# Mutating an antibody Fv against a protein of Pseudomonas prophage PssSM-01

Target, from prophage PssSM-01: MTEDQANYKRLLTLIEGAQWQAFTSEDGFALRALLLVGYIVTTVTGDGRTRLALTVKGTHYLNALRSEP

Starting Fv, numbered sequentially along each chain: VH: QVQLQQSGPRLVRPSQTLSLTCAISGDSISNILYEWSWIRQSPSRGLEWLGRTIYILRFFNDYAVSVKSRITVNPDTSRNQFTLQLNSVTPEDTALYYCARANLGGSIRAADAFDYWGQGTLVTVSS VL: QSALTQPASVSGSPGQSITISCTGTSSDVGSYDSVNWYQQHPDKAPKVLLYEVNKRPSGVSSRFSGSKSGNTASLTISGLQAEDQADYHCSSLAKKKRWVFGGGTKLTVL

Backbone model:
Amino acid sequence: MTEDQANYKRLLTLIEGAQWQAFTSEDGFALRALLLVGYIVTTVTGDGRTRLALTVKGTHYLNALRSEP
Amino acid sequence: QVQLQQSGPRLVRPSQTLSLTCAISGDSISNILYEWSWIRQSPSRGLEWLGRTIYILRFFNDYAVSVKSRITVNPDTSRNQFTLQLNSVTPEDTALYYCARANLGGSIRAADAFDYWGQGTLVTVSS
Amino acid sequence: QSALTQPASVSGSPGQSITISCTGTSSDVGSYDSVNWYQQHPDKAPKVLLYEVNKRPSGVSSRFSGSKSGNTASLTISGLQAEDQADYHCSSLAKKKRWVFGGGTKLTVL
């Protein structure tokens, strides 16, 4: 598993668990890349906050990353 | 038509803070397709990427290791601009400073190039 | 100094082909397809010449081509013309998706 793949696995796991507080200032490039390729989407909650969620495509990618030895 | 217009002082004394502004027209600093960066150029080091701001959820800032302890990039959505602040400058910070935009591309392994650049600001750090 | 190594200068005569190398590491040029080339004429900002190793923006001549093998990217200019006299810069994504640049190459057209 590459360093980039390990980082994407970390971010997708955090999104799956709704742990937005764990993002660092350096995560912006990778989060936007995941958004643009369709692994995550933005949603707006009733309180006006923007949140992230995995897509079906993103869930499959996360499962693939978790399967690597 | 996208344009990046730079402003700021051209002479800064050692130990002071270098501060430059990049005003954006024809696009938004919060456009999710792009990153917005500061890059400088000197005869001894060539082009050197300094840092960027990216908007998703909020602005995320990332900086080159060489300047990370001294740099801040400040996005400003109300004025559609972003600033560079570089603290504790020395004569080695004398350079031609550019702001630039890059598309992040559609692949998790790739991004496009810096397609729009400001006009450049030559900043001299001297007593 | 620069993260990517380019020759300081190259020269050629009109009509010839020249190649400019850009050597990095497995952590940048070797890992990413975001390898770009910029042309810079005196007193002007850099202009994108190639992106993603070998792709040309609209309006860039097919005389400019790019390739990559291992940790080294190459820019080839065929049919050299006087207006090609400029500085050429390579860049790549590197670890943590930060950008690195080469030191630049001055091309002289004899």
């Amino acid at each position: 598993m590459t360093e980039d793949q390990a980082n994407y696995k970390r971010l997708l796991t955090l999104i799956e668990g709704a742990q937005w507080q764990a993002f660092t200032s350096e995560d912006g490039f990778a989060l936007r890349a995941l958004l643009l390729v369709g692994y995550i989407v933005t949603t707006v909650t009733g309180d006006g906050r923007t949140r992230l969620a995995l897509t079906v495509k993103g869930t499959h990618y996360l499962n693939a990353l978790r399967s690597e030895p | 038509q996208v344009q990046l217009q730079q402003s700021g002082p051209r002479l800064v004394r050692p130990s002071q803070t270098l501060s430059l502004t990049c005003a954006i027209s024809g696009d938004s600093i919060s456009n999710i397709l792009y990153e917005w960066s500061w890059i400088r150029q000197s005869p001894s080091r060539g082009l050197e990427w300094l840092g960027r701001t990216i908007y998703i959820l909020r602005f995320f800032n990332d900086y080159a290791v060489s300047v990370k302890s001294r740099i801040t990039v400040n996005p400003d959505t109300s004025r559609n601009q972003f600033t560079l602040q570089l603290n504790s400058v020395t004569p080695e910070d004398t350079a031609l400073y550019y702001c630039a935009r890059a598309n992040l591309g559609g692949s998790i392994r790739a991004a496009d190039a810096f397609d729009y650049w400001g006009q450049g600001t030559l900043v001299t750090v001297s007593s | 100094q620069s993260a990517l190594t380019q020759p300081a200068s190259v020269s050629g005569s009109p009509g010839q082909s020249i190649t400019i190398s850009c050597t990095g590491t497995s952590s940048d040029v070797g890992s990413y397809d975001s390898v770009n080339w910029y042309q810079q004429h005196p007193d002007k900002a850099p202009k994108v010449l190639l992106y993603e190793v070998n792709k040309r923006p609209s309006g860039v001549s097919s005389r400019f081509s790019g390739s990559k093998s291992g940790n080294t990217a190459s820019l080839t200019i065929s049919g050299l013309q006087a207006e090609d006299q400029a500085d050429y810069h390579c860049s790549s994504l590197a670890k943590k998706k930060r950008w690195v640049f080469g030191g630049g190459t001055k091309l002289t057209v004899l």

The structures and effects on binding described here are a prediction model's plausible guesses, and none has been measured.

## VH R52W

VH R52 rests against target F29. What happens when tryptophan takes its place?

The mutation is predicted to strengthen binding and enters the running best. Tryptophan keeps target F29 and adds E26 and G28, although VL R98 loses its salt bridge to target E26. A broad ring probably covers this patch better than a flexible, charged chain.

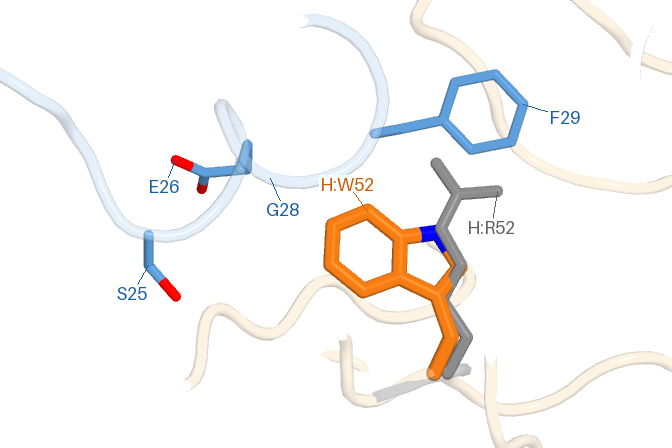
VH R52W, with the old side chain gray, the new one orange, and target S25, E26, G28 and F29 blue. Each close-up shows one of several predicted models, with close polar atoms joined by dashes; only those that persist from model to model count as bonds in the text.

## VH I108L

VH I108 nestles among target Y8, A33 and V37, with a backbone hydrogen bond to Y8. Does its isomer leucine behave differently?

Leucine is predicted to improve binding and is carried forward. It touches the same residues plus target Y39 and Y61, without the hydrogen bond. Isoleucine can reach those tyrosines too, so the likely advantage is a better-fitting shape.

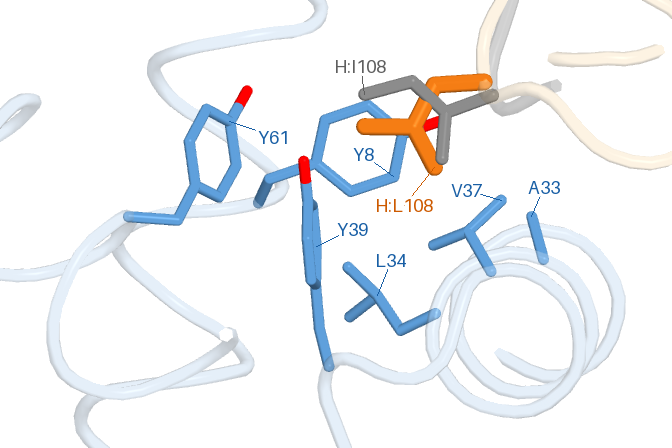
VH I108L among target Y8, A33, L34, V37, Y39 and Y61.

## VH I32M, L33Q, F60H and L104F

VH I32 touches target L35, and VH L33 grazes target R32 and L36. VH F60 spans target F23, T24, S25, D27, G28 and L31, while VH L104 covers target F29, R32, A33 and L36. How do methionine, glutamine, histidine and phenylalanine fare in their places?

Together they are predicted to weaken binding greatly. VH H60 retains only target S25 and G28, and VH F104 trades target F29 and R32 for V37. Reduced hydrophobic coverage may be responsible, but no single mutation can be blamed.

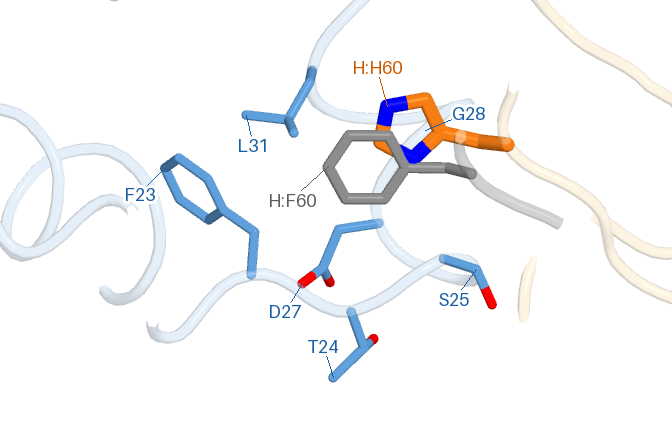
VH F60H beside target F23, T24, S25, D27, G28 and L31.

## VH I32G, L57D, L104I and L108I

VH L57 lies on target strand residues T50, R51 and L52. VH I32, L104 and L108 meet the target helix around L35, L36 and V37. What follows from aspartate on the strand, with glycine and two isoleucines along the helix?

This step is predicted to destabilize the complex severely. No reliable binding arrangement emerges, so contacts cannot identify the cause.

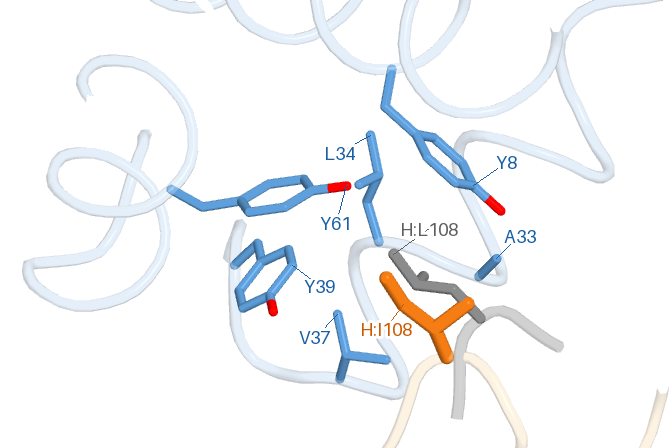
VH L108I with target Y8, A33, L34, V37, Y39 and Y61.

## VH S107E

VH S107 only brushes target V37. What does glutamate do here?

It is predicted to be highly damaging. Glutamate finds no lasting partner, VH L104 leaves target A33, and VL K95 loses its salt bridge to target E3. A larger side chain may disturb this part of CDR-H3.

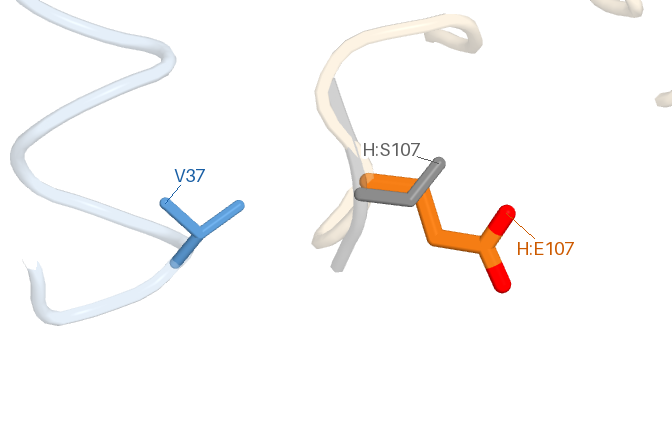
VH S107E near target V37.

## VH I56D

VH I56 sits against target L31, R32 and L52. How does aspartate fare between an arginine and two leucines?

Binding is predicted to weaken sharply, and no dependable pose is found. Burying a carboxylate beside leucines probably costs more than attraction to the arginine repays.

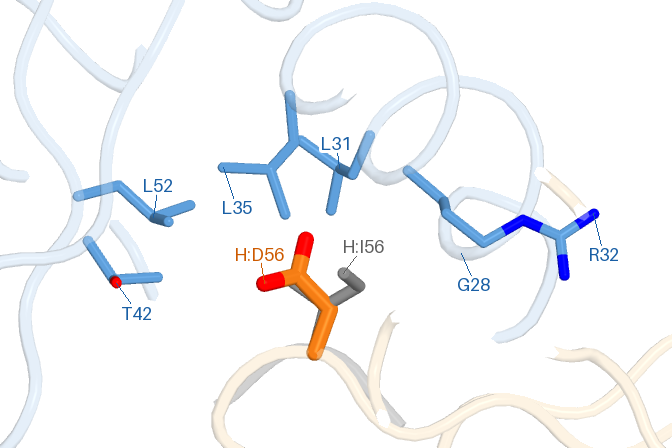
VH I56D laid onto the earlier pose, with target G28, L31, R32, L35, T42 and L52.

## VH S107I

Target V37, which VH S107 skims, is hydrophobic. What if the serine becomes isoleucine?

The mutation is predicted to impair binding severely, leaving the binder's placement uncertain. Since charged and hydrophobic replacements both fare badly, the loop probably needs serine's small size or its backbone preferences.

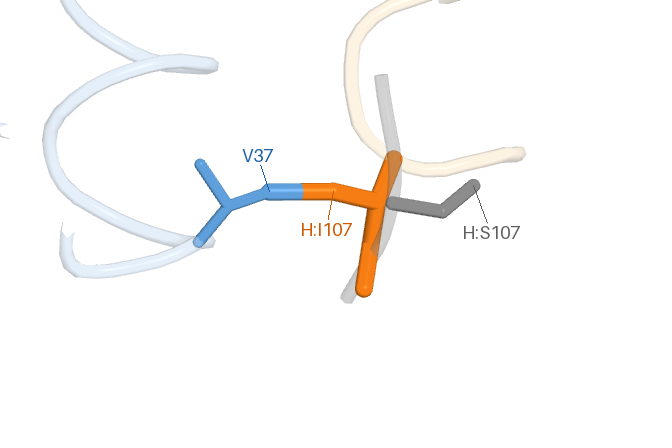
VH S107I near target V37.

## VH I54F, L57R, N61V and L104H

VH I54 touches target G28, F29 and R32, and VH N61 hydrogen-bonds to target S25. VH L57 covers the target strand and VH L104 the helix. What comes of phenylalanine, valine, arginine and histidine, respectively?

The combination is predicted to be very damaging. Without a trustworthy pose, crowding and added polarity at hydrophobic contacts are only possible explanations.

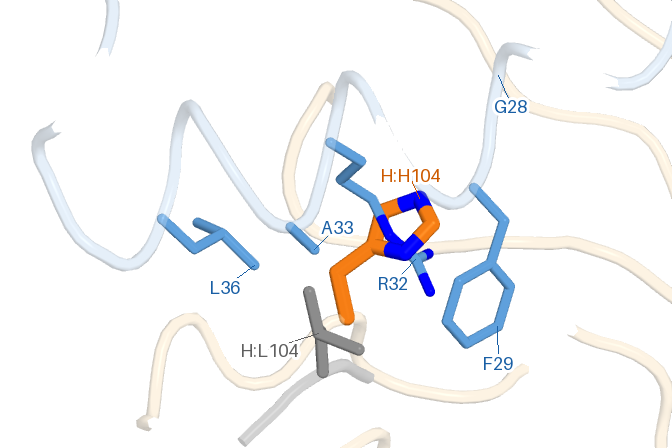
VH L104H laid onto the earlier pose, with target G28, F29, R32, A33 and L36.

## VH L33K, N61R and L108M with VL K97H

VH L33 skirts target R32 and L36, VH N61 bonds to target S25, and VH L108 fills the pocket by target Y8. VL K97 hydrogen-bonds to that tyrosine and touches target F29. How does the complex respond to lysine, arginine, methionine and histidine?

The step is predicted to destabilize it. VH M108 leaves the pocket, VH R61 merely grazes target F29, VH K33 reaches target T42, and VL H97 moves to target R32 and A33. These new partners suggest a rearranged interface that fails to replace the lost anchors.

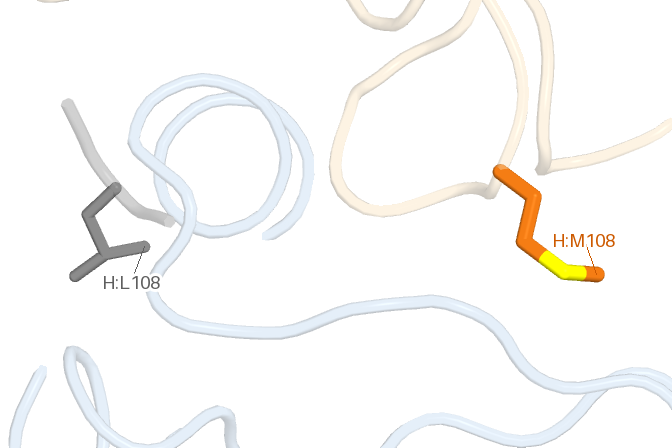
VH L108M, with the earlier binder laid onto the new pose.

## VH I54M

Does flexible methionine change how VH I54 meets target G28, F29 and R32?

Methionine is predicted to weaken binding, despite keeping the same partners. Elsewhere, VH L57 gains target W20 and VL Y32 loses its packing against target D4. The contacts do not clearly explain the result.

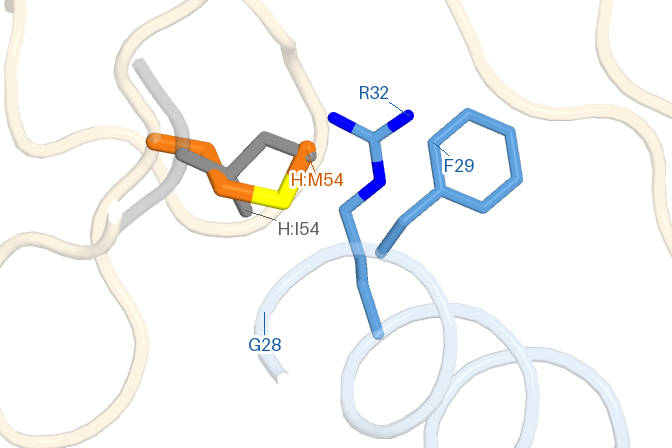
VH I54M against target G28, F29 and R32.

## VH W52R, L104I and L108I with VL V53T

VH W52 and L104 both touch target F29, VH L108 occupies its pocket, and VL V53 has no lasting contact. What happens when both accepted mutations are reversed alongside VH L104I and VL V53T?

This set is predicted to impair binding greatly. VH R52 and VL T53 have no steady partner, VH I104 keeps only target F29, and VH I108 abandons the pocket to graze that ring. Losing several hydrophobic supports together is the likely cause.

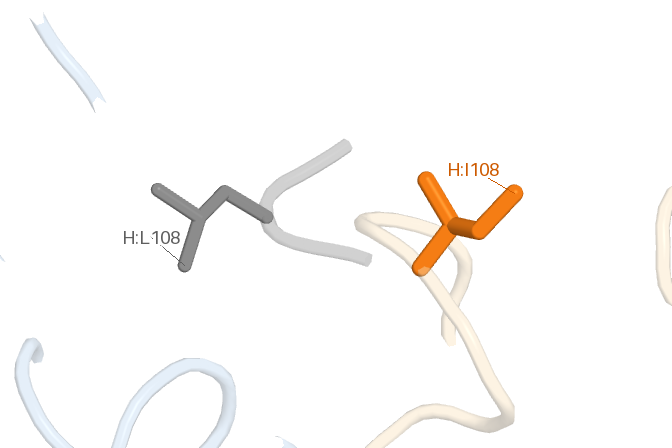
VH L108I, with the earlier binder laid onto the new pose.

## VH I29V, L57Y, G106R and A110S

VH L57 lies along target T50, R51 and L52, VH G106 just reaches target V37, and VH I29 and A110 make no steady contact. What do tyrosine, arginine, valine and serine bring to these positions?

They are predicted to stabilize the complex, and all four join the running best. VH Y57 holds the strand and adds target F23, while VH R106 hydrogen-bonds to the backbone of target L36. VH V29 and S110 stay off the target.

The gains plausibly outweigh VH F60 releasing target T24 and D27, and VH L104 releasing target F29, though credit belongs to the set.

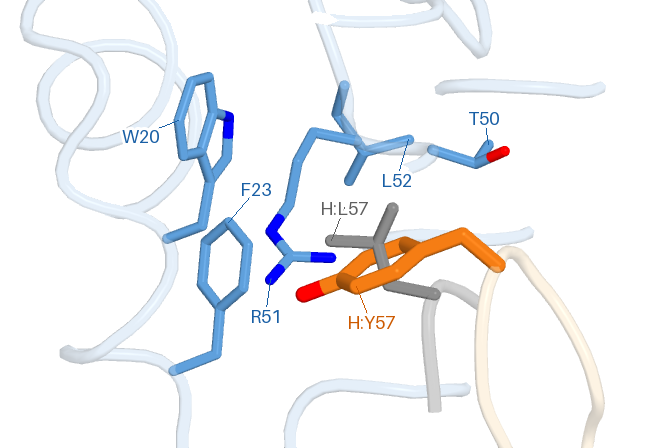
VH L57Y with target W20, F23, T50, R51 and L52.

## VH L108I

VH L108 now touches target Y8, A33, L34, V37, Y39 and Y61, with a backbone hydrogen bond to Y8. How does isoleucine compare in this setting?

The reversal is predicted to weaken binding substantially. Locally only target L34 is lost, but so are the VH R106 hydrogen bond and a salt bridge from VH E35 to target R32. Branching nearer the backbone may change how the whole loop sits.

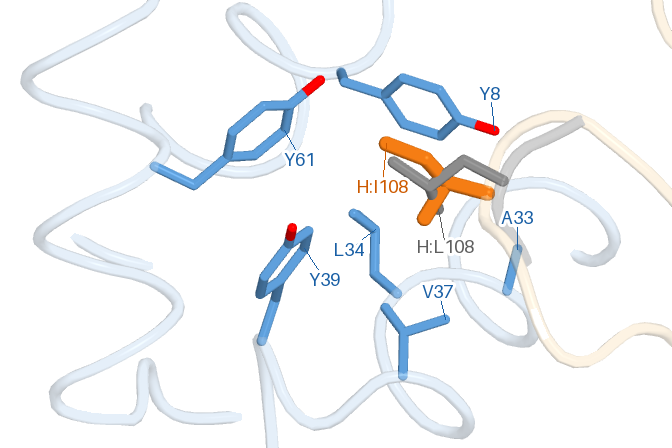
VH L108I among target Y8, A33, L34, V37, Y39 and Y61.

## VH W52R, Y57L, R106G and L108I

VH W52 covers target G28 and F29, VH Y57 spans target F23 and the strand, VH R106 bonds to target L36, and VH L108 fills the pocket. What if all return to their starting identities?

That is predicted to destabilize the complex greatly. VH R52 loses target G28, VH L57 swaps target F23 for W20, VH G106 lacks the hydrogen bond, and VH I108 loses target A33 and L34. VH L108I alone was very costly, so the others' share is unclear.

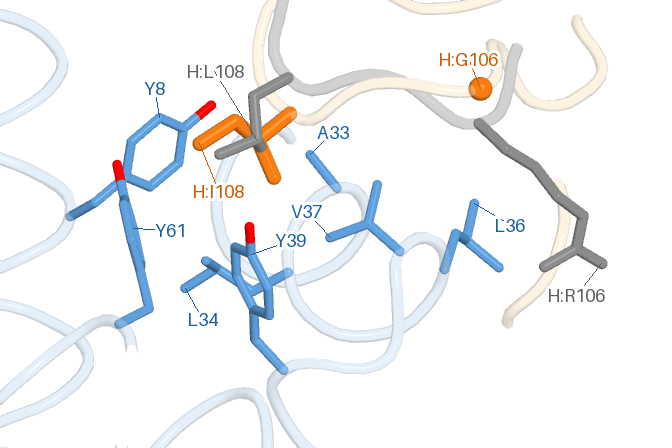
VH L108I and R106G with target Y8, A33, L34, L36, V37, Y39 and Y61.

## VH Y34Q, G105V and L108H with VL Y32F

VH Y34 and G105 lightly touch target R32 and L36, respectively. VH L108 sits in its pocket, and VL Y32 hydrogen-bonds to target D4. What is the effect of glutamine, valine, histidine and phenylalanine?

The group is predicted to be severely damaging. The pose shifts, and none of the new residues holds a steady contact. Polar histidine at a hydrophobic pocket and the missing VL hydroxyl could both contribute.

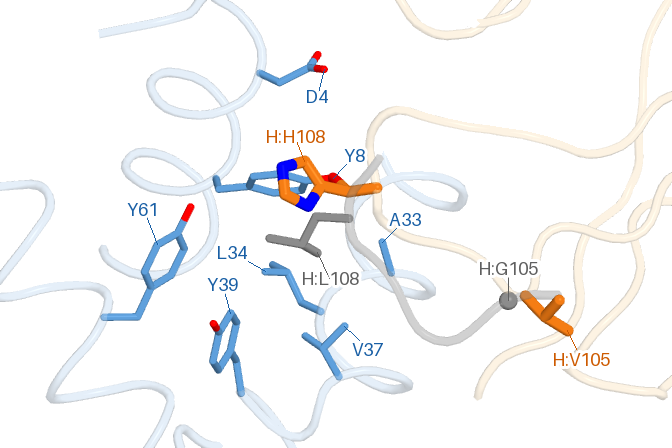
VH L108H and G105V with target D4, Y8, A33, L34, V37, Y39 and Y61.

## VH A111F

VH A111 sets its methyl group against target F29. What difference does a phenyl ring make?

It is predicted to be tolerated, with little change, and is not kept. The ring still meets target F29. VL K97 gains a salt bridge to target D4 while VH L108 loses its hydrogen bond to target Y8, perhaps an even trade.

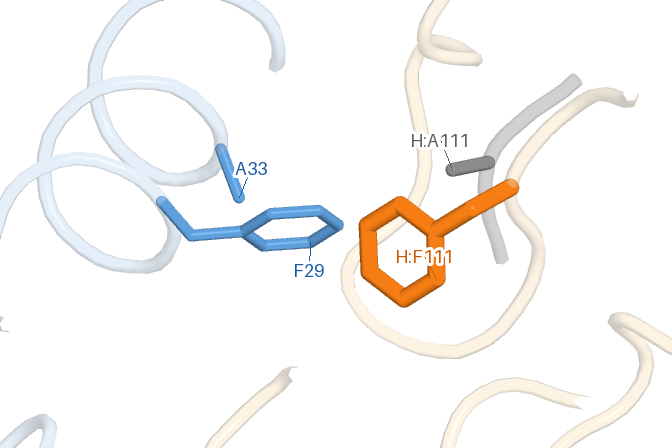
VH A111F beside target F29 and A33.

## VH L33G

VH L33 has only glancing contact with target L36. What happens when glycine removes the side chain?

Binding is predicted to stay about the same, and the running best stands. VH G33 brushes target R32, and VH I32 gains a backbone hydrogen bond to it. VH L104 moves from target L36 to F29, while the VH E35 salt bridge and VH R106 hydrogen bond disappear. Gains and losses seem to balance.

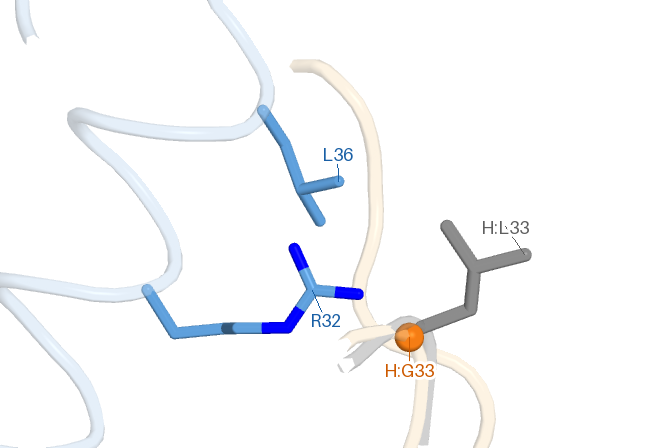
VH L33G near target R32 and L36.

## VH R58F, F60Y and R106F with VL R98Y

VH R58 grazes target F23, and VH F60 covers target F23, S25, G28 and L31. VH R106 bonds to target L36, and VL R98 skims target E26. How does the binder fare with these aromatic replacements?

They are predicted to impair binding heavily. No convincing pose remains, so the cause is unresolved, although phenylalanine cannot supply the side-chain hydrogen bond of VH R106.

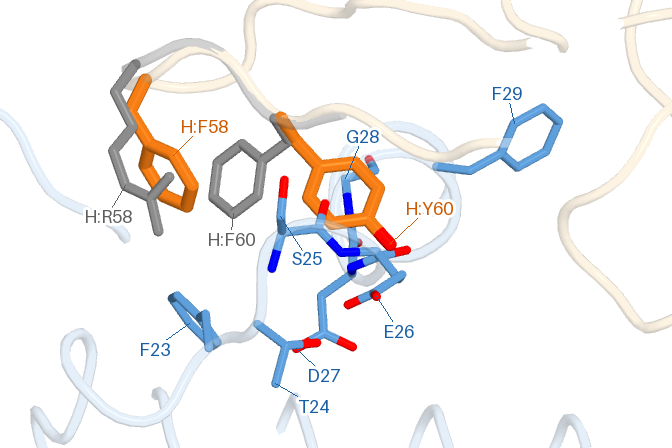
VH F60Y and R58F laid onto the earlier pose, with target F23 through F29.

## The final design and what the target wants

The overall best carries VH I29V, R52W, L57Y, G106R, I108L and A110S. Its interface is confidently modelled, and it is predicted to bind far better than the start.

Final sequence: VH: QVQLQQSGPRLVRPSQTLSLTCAISGDSVSNILYEWSWIRQSPSRGLEWLGWTIYIYRFFNDYAVSVKSRITVNPDTSRNQFTLQLNSVTPEDTALYYCARANLGRSLRSADAFDYWGQGTLVTVSS VL: QSALTQPASVSGSPGQSITISCTGTSSDVGSYDSVNWYQQHPDKAPKVLLYEVNKRPSGVSSRFSGSKSGNTASLTISGLQAEDQADYHCSSLAKKKRWVFGGGTKLTVL

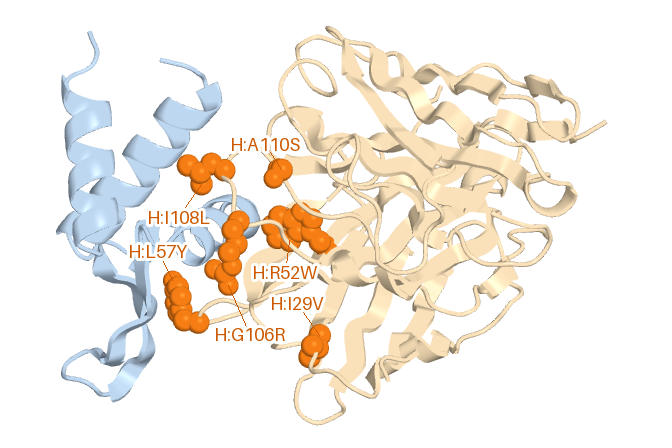
The final complex, with the target pale blue, the binder pale orange and the changed side chains as orange spheres.

The predictions favor closely fitted hydrophobic side chains along the target helix from G28 to V37. The clearest preferences are tryptophan at VH 52, isoleucine at VH 54 and 56, and leucine at VH 108 in the pocket by target Y8. VH I32, F60 and L104 and VL L93 complete this surface. Tyrosine at VH 57 on the target strand and arginine at VH 106 by the target L36 backbone are favored as part of a set.

Polar contacts accompany this modelled core: VH E35 with target R32, VH N61 with target S25, VH K68 with target E26, VL Y32 with target D4, and VL K97 with target Y8. None is tested alone.

The predictions leave room for glycine at VH 33 and phenylalanine at VH 111. They argue against aspartate at VH 56, methionine at VH 54, larger replacements for VH S107, changing several core residues at once, and even the seemingly mild switch to isoleucine at VH 108.